The target is a 4'-phosphopantetheinyl transferase domain-containing protein from the Parcubacteria group: MVGIDIIKIDRFRGFRREEYGFWRNVFTHDEWGGAFASAFPARRLAGVFACKEAVMKAVGSSYLGRFDKISVNSDTSGKPFVRLSDDDVEVSVSISHEKEYAVAFAIKIN

The starting binder is a nanobody: QVQLVESGGGLVQPGGSLRLSCAASGFTLRDSSNSWVRQAPGEGFEWVSSIYPRGFTTDGDSAKGRFTTSRDDAKNTLYLQMSNLQPEDTGVYYCATFYYDADGDLKESWGQGTQVTVSS

Here is the predicted structure of the unmutated complex.
Amino acid sequence: MVGIDIIKIDRFRGFRREEYGFWRNVFTHDEWGGAFASAFPARRLAGVFACKEAVMKAVGSSYLGRFDKISVNSDTSGKPFVRLSDDDVEVSVSISHEKEYAVAFAIKIN
Amino acid sequence: QVQLVESGGGLVQPGGSLRLSCAASGFTLRDSSNSWVRQAPGEGFEWVSSIYPRGFTTDGDSAKGRFTTSRDDAKNTLYLQMSNLQPEDTGVYYCATFYYDADGDLKESWGQGTQVTVSS
């Protein structure tokens, strides 16, 4: 199955590094830390969030609302990939940004 | 004991409106991820909308422009305001919450659901 999600980056501009406790249900520590180490934390957080929602749409039921089961990582070239809590589920993702939006795409491979 | 109780469902004509409620006990909605999920007869679950800490909300494709998710922290209650309802919106609506317990483990809890029926 396929999932796509689009979100406004501005919704994340008010987020502060010290607020991780409020958001640990949504973002992993590494995702949060990576975003606030980047030049544009809001842009990075929006991309991660859109990616997780796209994955939930592509995989469905067992991942509905389970942001903790999905971690968004980057390889050495900066290309995004996800790790899911279930080893037998594989999803390929892509994240793109344009002006005020982040968009993410997910496809369930198996 | 974590508990969620949905209410506000019913029969409504196409184009009508309903407000669903989800009263929470045993935890604080403000500090958790909360979602509305629905299931039409004979279908799988469909994500409707979510609300996160600090009132940040997101909508699924079916909810955009028609449904509004909100939370009353004083009442510890989640709401779904639905407008311009159509027959395709018929189904059982559940609230679901995902929270960390005292041991740091992520838990989930679902309500029993409330029936929404849209028919002329």
């Amino acid at each position: 199955m396929v999932g796509i999600d689009i979100i406004k980056i501005d919704r994340f501009r008010g987020f502060r590094r010290e607020e991780y406790g409020f958001w640990r249900n949504v973002f992993t520590h590494d995702e949060w830390g990576g975003a606030f180490a980047s030049a544009f934390p809001a842009r990075r957080l929006a991309g991660v969030f859109a990616c997780k929602e796209a994955v939930m749409k592509a995989v469905g039921s067992s991942y509905l609302g389970r942001f903790d089961k999905i971690s968004v990582n980057s390889d050495t070239s900066g290309k995004p990939f996800v790790r899911l809590s279930d080893d037998d589920v594989e999803v390929s993702v892509s994240i793109s940004h344009e002006k005020e939006y982040a968009v993410a795409f997910a496809i369930k491979i198996n | 004991q974590v508990q969620l109780v949905e209410s506000g469902g019913g029969l409504v004509q196409p184009g009508g409106s309903l407000r669903l409620s989800c009263a929470a006990s045993g935890f604080t909605l403000r500090d958790s991820s909360n979602s509305w999920v629905r299931q039409a007869p004979g279908e799988g679950f469909e994500w409707v909308s979510s609300i996160y800490p600090r009132g940040f909300t997101t909508d699924g494709d079916s909810a955009k422009g028609r449904f509004t998710t909100s939370r009353d922290d004083a009442k510890n209650t989640l709401y779904l305001q639905m407008s311009n309802l159509q027959p395709e919106d018929t189904g059982v609506y559940y609230c679901a919450t995902f929270y960390y317990d005292a041991d740091g483990d992520l838990k989930e809890s679902w309500g029993q659901g409330t029936q929404v029926t849209v028919s002329s």

The site is mostly helical. The target offers hydrophobic side chains, including F22, W23, V26, F49 and F67, alongside charged ones such as E19, E53, R66, D68 and K69. Residues are numbered sequentially along each chain, without an antibody numbering scheme.

All structures and binding effects here come from computation, not measurement. In each step, a script edits the best design so far, called the template. The first template is the starting nanobody, which cannot be placed reliably on the target.

## Step 1: Y52F and E108D

What Y52F in CDR2 and E108D in CDR3 do, basically, is leave predicted binding as it was. One removes a hydroxyl and the other shortens an acidic side chain. The binder still has no dependable pose, so there are no contacts to compare, and the template stays.

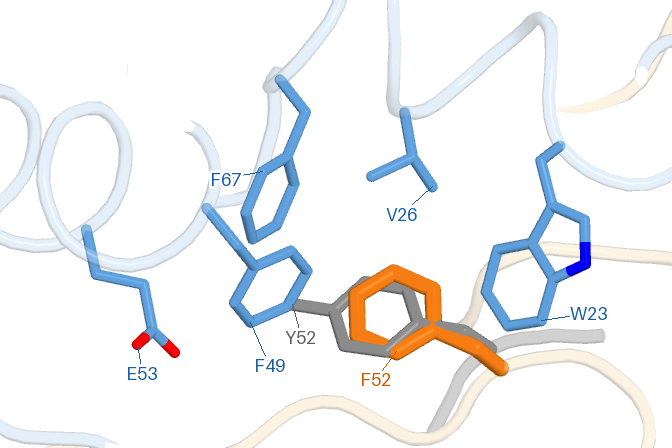
Y52F, with the old side chain in gray, the new one in orange, and target W23, V26, F49, E53 and F67 in blue. Throughout, dashed lines are the polar contacts of just the one model drawn; the text counts only contacts that most of the models share.

## Step 2: S33V and F98G

Modeling suggests that, with S33V in CDR1 and F98G in CDR3, the binder gains affinity. It now has a credible pose, in which V33 grazes target N25, V26 and G65, and G98 lies at the edge of target N25. Removing a bulky ring may let the binder settle, or valine may suit the surface better than serine. Their effects can't be separated, and both enter the template.

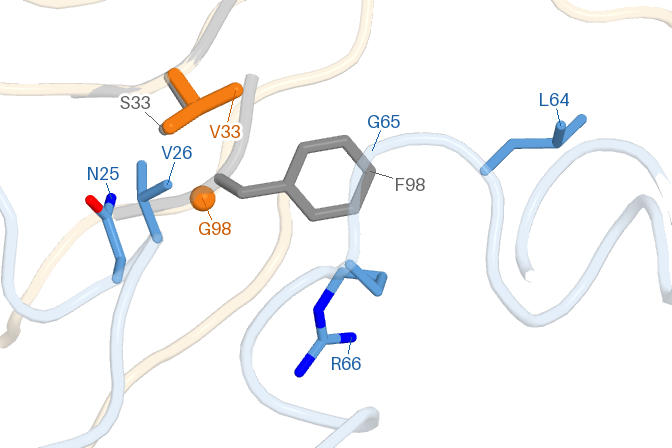
F98G and S33V, with target N25, V26, L64, G65 and R66.

## Step 3: R54K

Think of R54K in CDR2 as an upgrade to predicted binding. Arginine forms a salt bridge with target E19; lysine keeps it and also rests against target F22. Its slimmer tip may let it reach the acid while its carbon chain lies along the ring. K54 is carried forward.

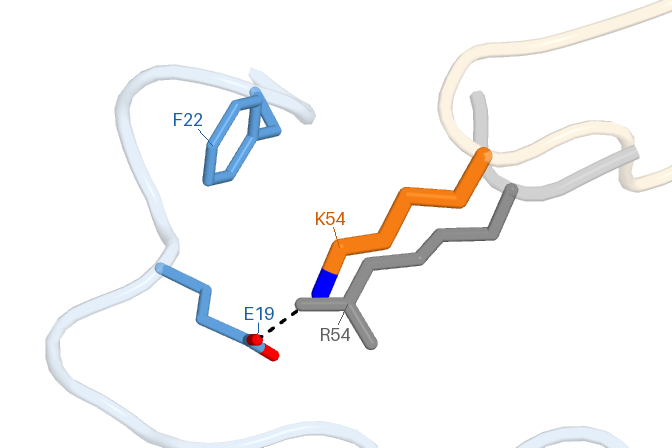
R54K, with target E19 and F22.

## Step 4: Y100H

The Y100H variant's predicted affinity rises above the template's. In CDR3, tyrosine lies against target R24 and N25 and hydrogen-bonds to the R24 backbone. Histidine stays against R24 and hydrogen-bonds to both residues, so the smaller ring may be a better match for this polar patch. H100 joins the template.

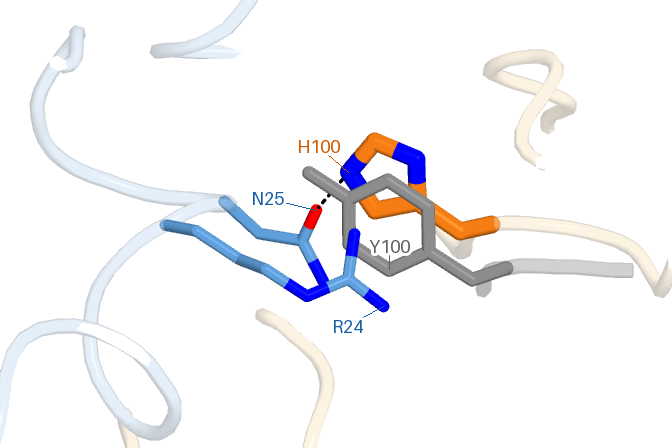
Y100H, with target R24 and N25.

## Step 5: T58R and E108T

A note on T58R with E108T: the pair greatly weakens predicted affinity. In the template, T58 in CDR2 sits against target F49 and E53 and hydrogen-bonds to E53, while binder E108 forms a salt bridge with target R66. The variant has no reliable pose. Crowding by arginine, loss of the charge pair or both could be responsible, and neither edit is kept.

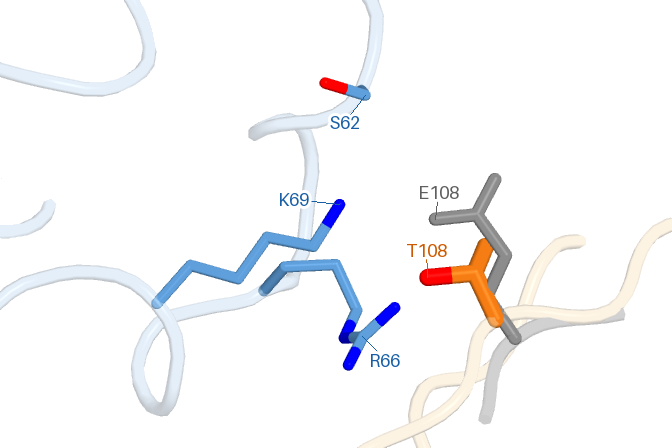
E108T, with the variant laid onto the template's pose, and target S62, R66 and K69.

## Step 6: L106D

What L106D in CDR3 does is reduce predicted binding. Leucine leans on target D68, and aspartate puts a negative charge beside that acid, where the two likely repel. Binder H100 also picks up contact with D68 and loses its hydrogen bond to target N25. The template keeps L106.

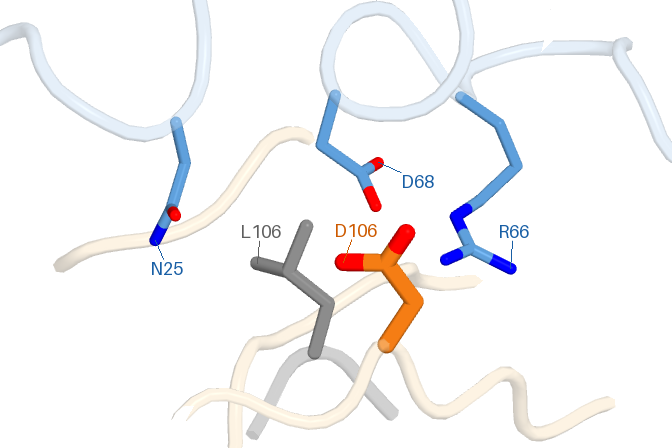
L106D, with target N25, R66 and D68.

## Step 7: S32Y

Modeling suggests that, upon S32Y in CDR1, the binder loses a great deal of affinity. Serine only brushes target N25, yet with tyrosine the binder can no longer be placed with confidence. The ring may need more room than this spot offers, though the contacts don't establish that. The edit is dropped.

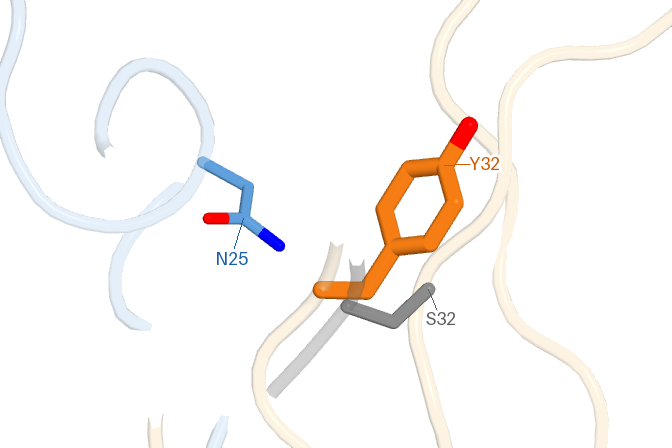
S32Y, with target N25.

## Step 8: Y52T

Think of Y52T as a major downgrade to predicted binding. The template's Y52 nestles among target W23, V26, F49 and F67 and hydrogen-bonds to E53. With threonine, no trustworthy pose emerges, perhaps because it is too short and polar to fill this hydrophobic patch. Y52 stays.

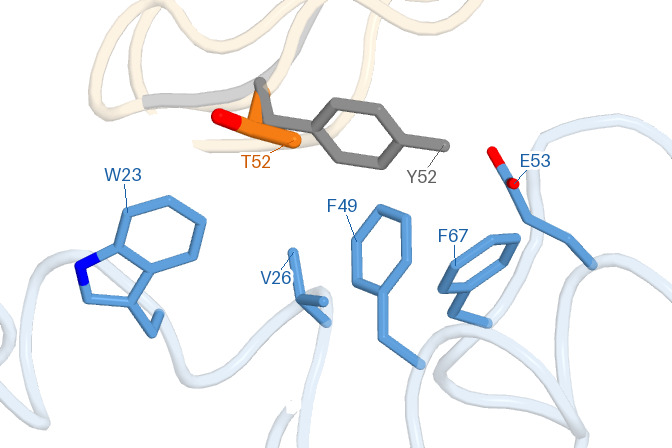
Y52T, with the variant laid onto the template's pose, and target W23, V26, F49, E53 and F67.

## Step 9: G98D and L106F

With G98D and L106F, computed affinity sinks far below the template's. Binder G98 skims target N25 and R66, whereas D98 just reaches L64. Binder F106 gives up leucine's contact with target D68 and finds no stable partner.

The whole pose shifts, parting binder V33 from target G65, binder W47 from target M56, and binder Y52 from target W23. Either new side chain could be forcing the move, and both are discarded.

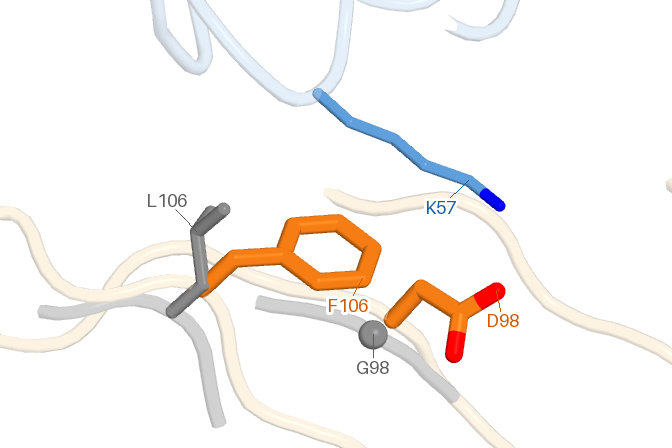
L106F and G98D, with the old binder laid onto the new pose, and target K57.

## Step 10: H100R and K107E

A note on H100R with K107E, both in CDR3: together they improve predicted affinity. The contacts don't explain why. R100 loses histidine's hydrogen bonds and brings a positive charge near target R24, while binder position 107 only grazes target R66 before and after. Glutamate may suit that positive neighborhood better than lisine's like charge, but neither edit is tested alone. Both go into the template.

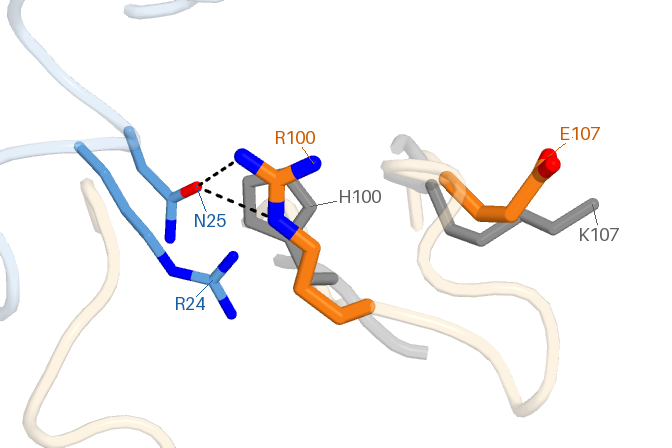
H100R and K107E, with target R24 and N25.

## Step 11: L106D on the current template

What L106D does this time is sharply reduce predicted binding. Aspartate again replaces leucine's packing with a like charge beside target D68, and the binder's framework W47 loses contact with target L64. A loss on two different templates strengthens the case for repulsion. L106 remains.

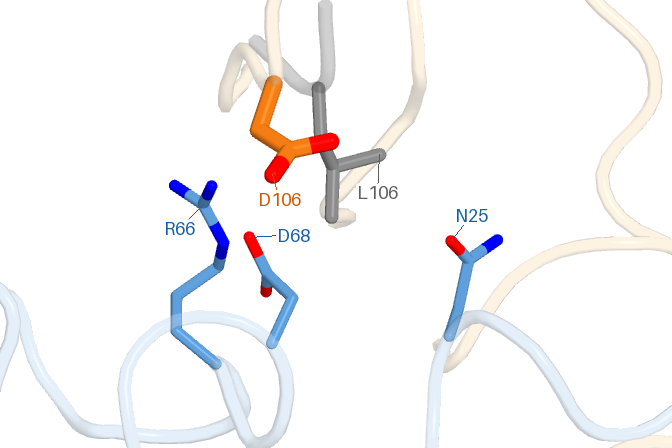
L106D, with target N25, R66 and D68.

## Step 12: Y52L

Modeling suggests that, upon Y52L, the binder gains affinity. Leucine keeps tyrosine's contacts with target W23 and F49 and adds V26, while giving up F67 and the hydrogen bond to E53.

Other binder residues adjust: V33 now meets target F67, W47 meets target E53 and K54 meets target W23, although F56 leaves target I7. Leucine plausibly supplies the hydrophobic bulk that threonine lacks while letting its neighbors move closer than tyrosine does. L52 is adopted.

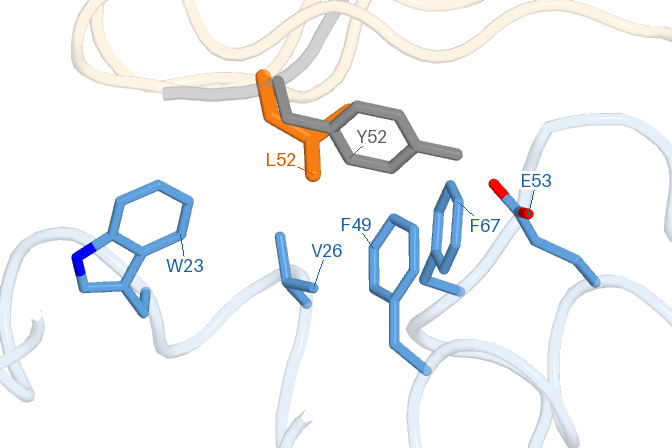
Y52L, with target W23, V26, F49, E53 and F67.

## Step 13: K54G and G98L

Think of K54G with G98L as a steep downgrade to modeled binding. Glycine loses lysine's salt bridge to target E19 and its packing against F22 and W23, leaving only a faint touch on F22. Binder L98 does gain contact with target R66 and D68, and binder D61 and R100 add contacts too.

However, binder P53 leaves target W23, E107 loses its backbone hydrogen bond to target R66, and E108 loses its salt bridge to target K69. The losses apparently outweigh the gains, and the template is unchanged.

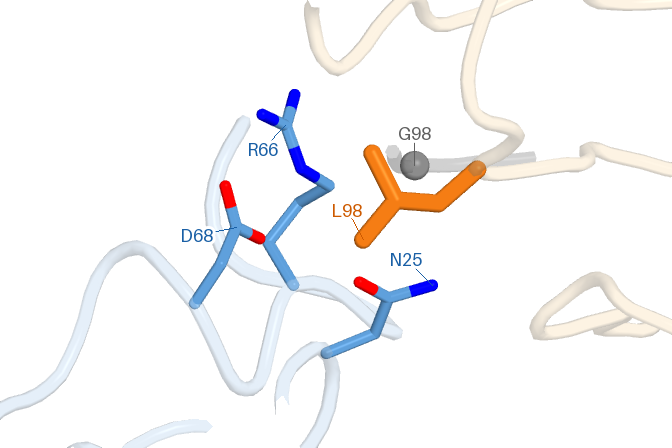
G98L, with target N25, R66 and D68.

## Step 14: S35M and L52F

With S35M in CDR1 and L52F, predicted affinity falls far below the template's. Serine hardly reaches target G65, while methionine presses against L64 and G65. Binder F52 keeps leucine's partners and adds target F67.

Binder F56 regains target I7, but V33 loses target N25 and F67, and W47 loses target E53. The larger side chains may hold those neighbors off the surface, though neither can be singled out. Both edits are dropped.

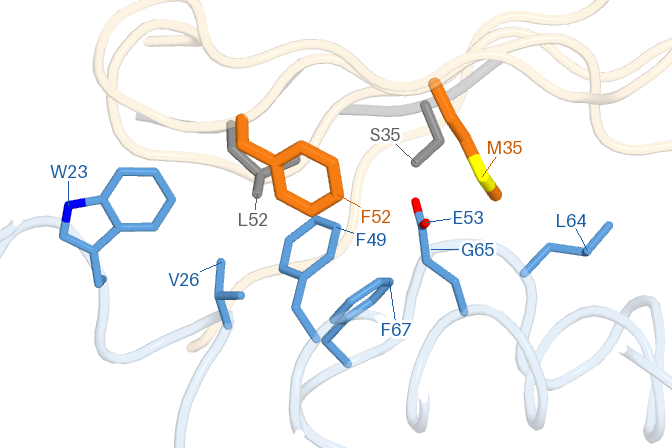
L52F and S35M, with target W23, V26, F49, E53, L64, G65 and F67.

## Step 15: L52F and K54G

A note on L52F with K54G: the pair severely weakens predicted affinity. F52 again reaches target F67 as binder V33 loses it. G54 holds none of lysine's contacts, and binder P53 again leaves target W23. Both variants containing K54G fare badly, which suggests the lysine matters, but each carries another edit. The template stands.

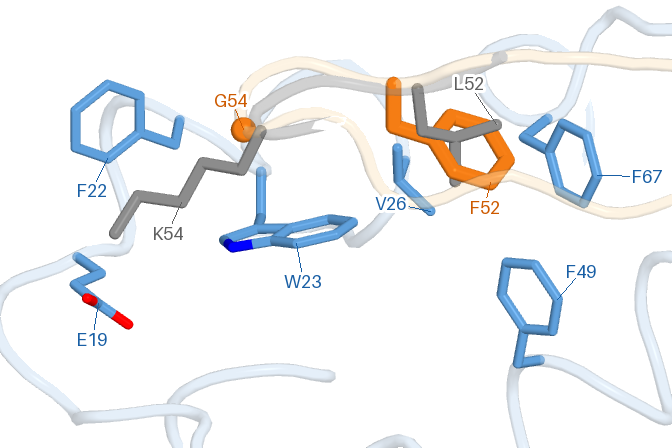
L52F and K54G, with target E19, F22, W23, V26, F49 and F67.

## Step 16: S32D and E108Y

What S32D and E108Y do, basically, is leave predicted binding about where it was. D32 turns serine's light touch on target N25 into a hydrogen bond, and binder R100 and L106 also engage N25 as V33 lets go of it. Y108 lies against target R66 but forfeits glutamate's salt bridges to R66 and K69, and binder E107 loses its backbone hydrogen bond to R66. Gains and losses may cancel, and neither edit is carried forward.

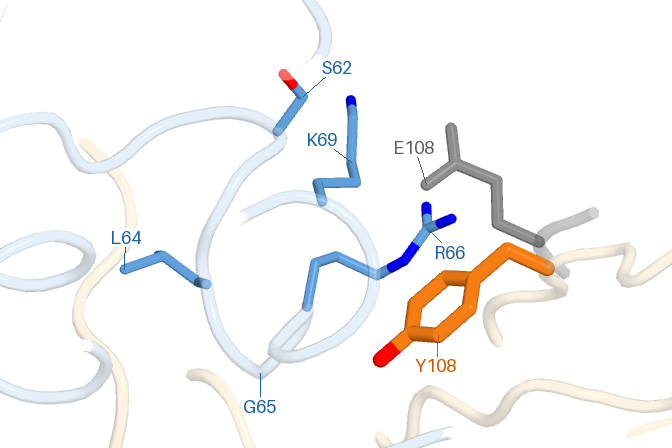
E108Y, with target S62, L64, G65, R66 and K69.

## Step 17: L52M

The L52M variant's predicted affinity stays roughly level with the template's. Methionine keeps target V26 and F49 and trades W23 for F67, while binder P53 also loses W23. A flexible hydrophobic side chain of similar size seems to serve about as well. The template keeps L52.

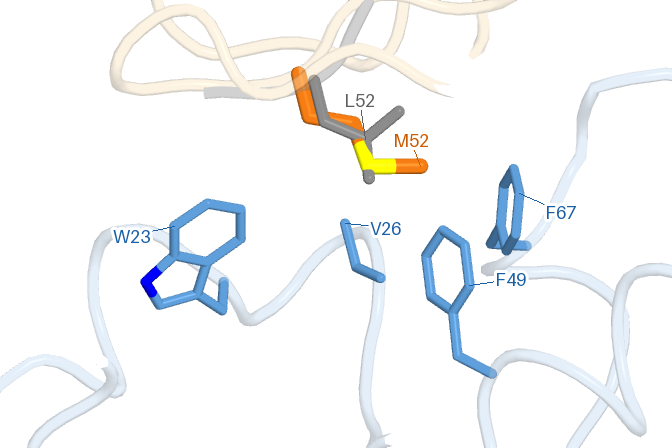
L52M, with target W23, V26, F49 and F67.

## The final design

The best design is the template from step 12: QVQLVESGGGLVQPGGSLRLSCAASGFTLRDSVNSWVRQAPGEGFEWVSSILPKGFTTDGDSAKGRFTTSRDDAKNTLYLQMSNLQPEDTGVYYCATGYRDADGDLEESWGQGTQVTVSS

It carries S33V, Y52L, R54K, F98G, Y100R (by way of histidine) and K107E. It is predicted to bind far better than the starting nanobody, and its modeled interface is confident.

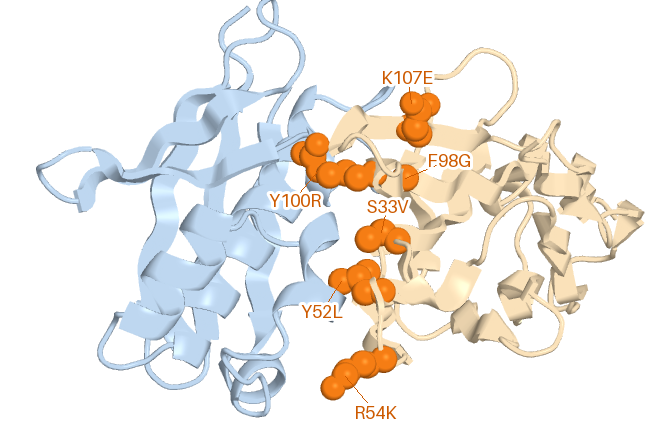
The final complex, with the target in pale blue, the binder in pale orange, and side chains that differ from the start as orange spheres.

## What this target wants

The predictions favor a hydrophobic center built on CDR2. Binder position 52 does best with leucine or methionine against the patch around target V26 and F49. Beside it, P53 covers target F22 and W23, and F56 spans target R11, F12, F15, W23 and F49. Binder V33 meets target N25 and F67. The framework helps too, with V37 on target L64 and W47 across target E53, M56, K57 and L64. Binder V37, W47, P53 and F56 are never edited, so their roles rest on the modeled structure alone.

Around that center, the models favor complementary polar groups: lysine at 54 for target E19, threonine at 58 for target E53, and aspartate at 61 for target K57. Binder E108 pairs with target R66 and K69, though tyrosine is tolerated there alongside S32D. R100 and E107 are favored as a pair, for reasons that remain unclear.

The predictions argue against aspartate at binder position 106 beside target D68, threonine at 52 and tyrosine at 32. On the weaker evidence of paired edits, they also favor keeping glycine at 98, keeping the lysine side chain at 54, and avoiding extra bulk at 35, 52, 58 and 106. A larger side chain can add contacts of its own while its neighbors lose theirs, so judge each edit across the whole interface.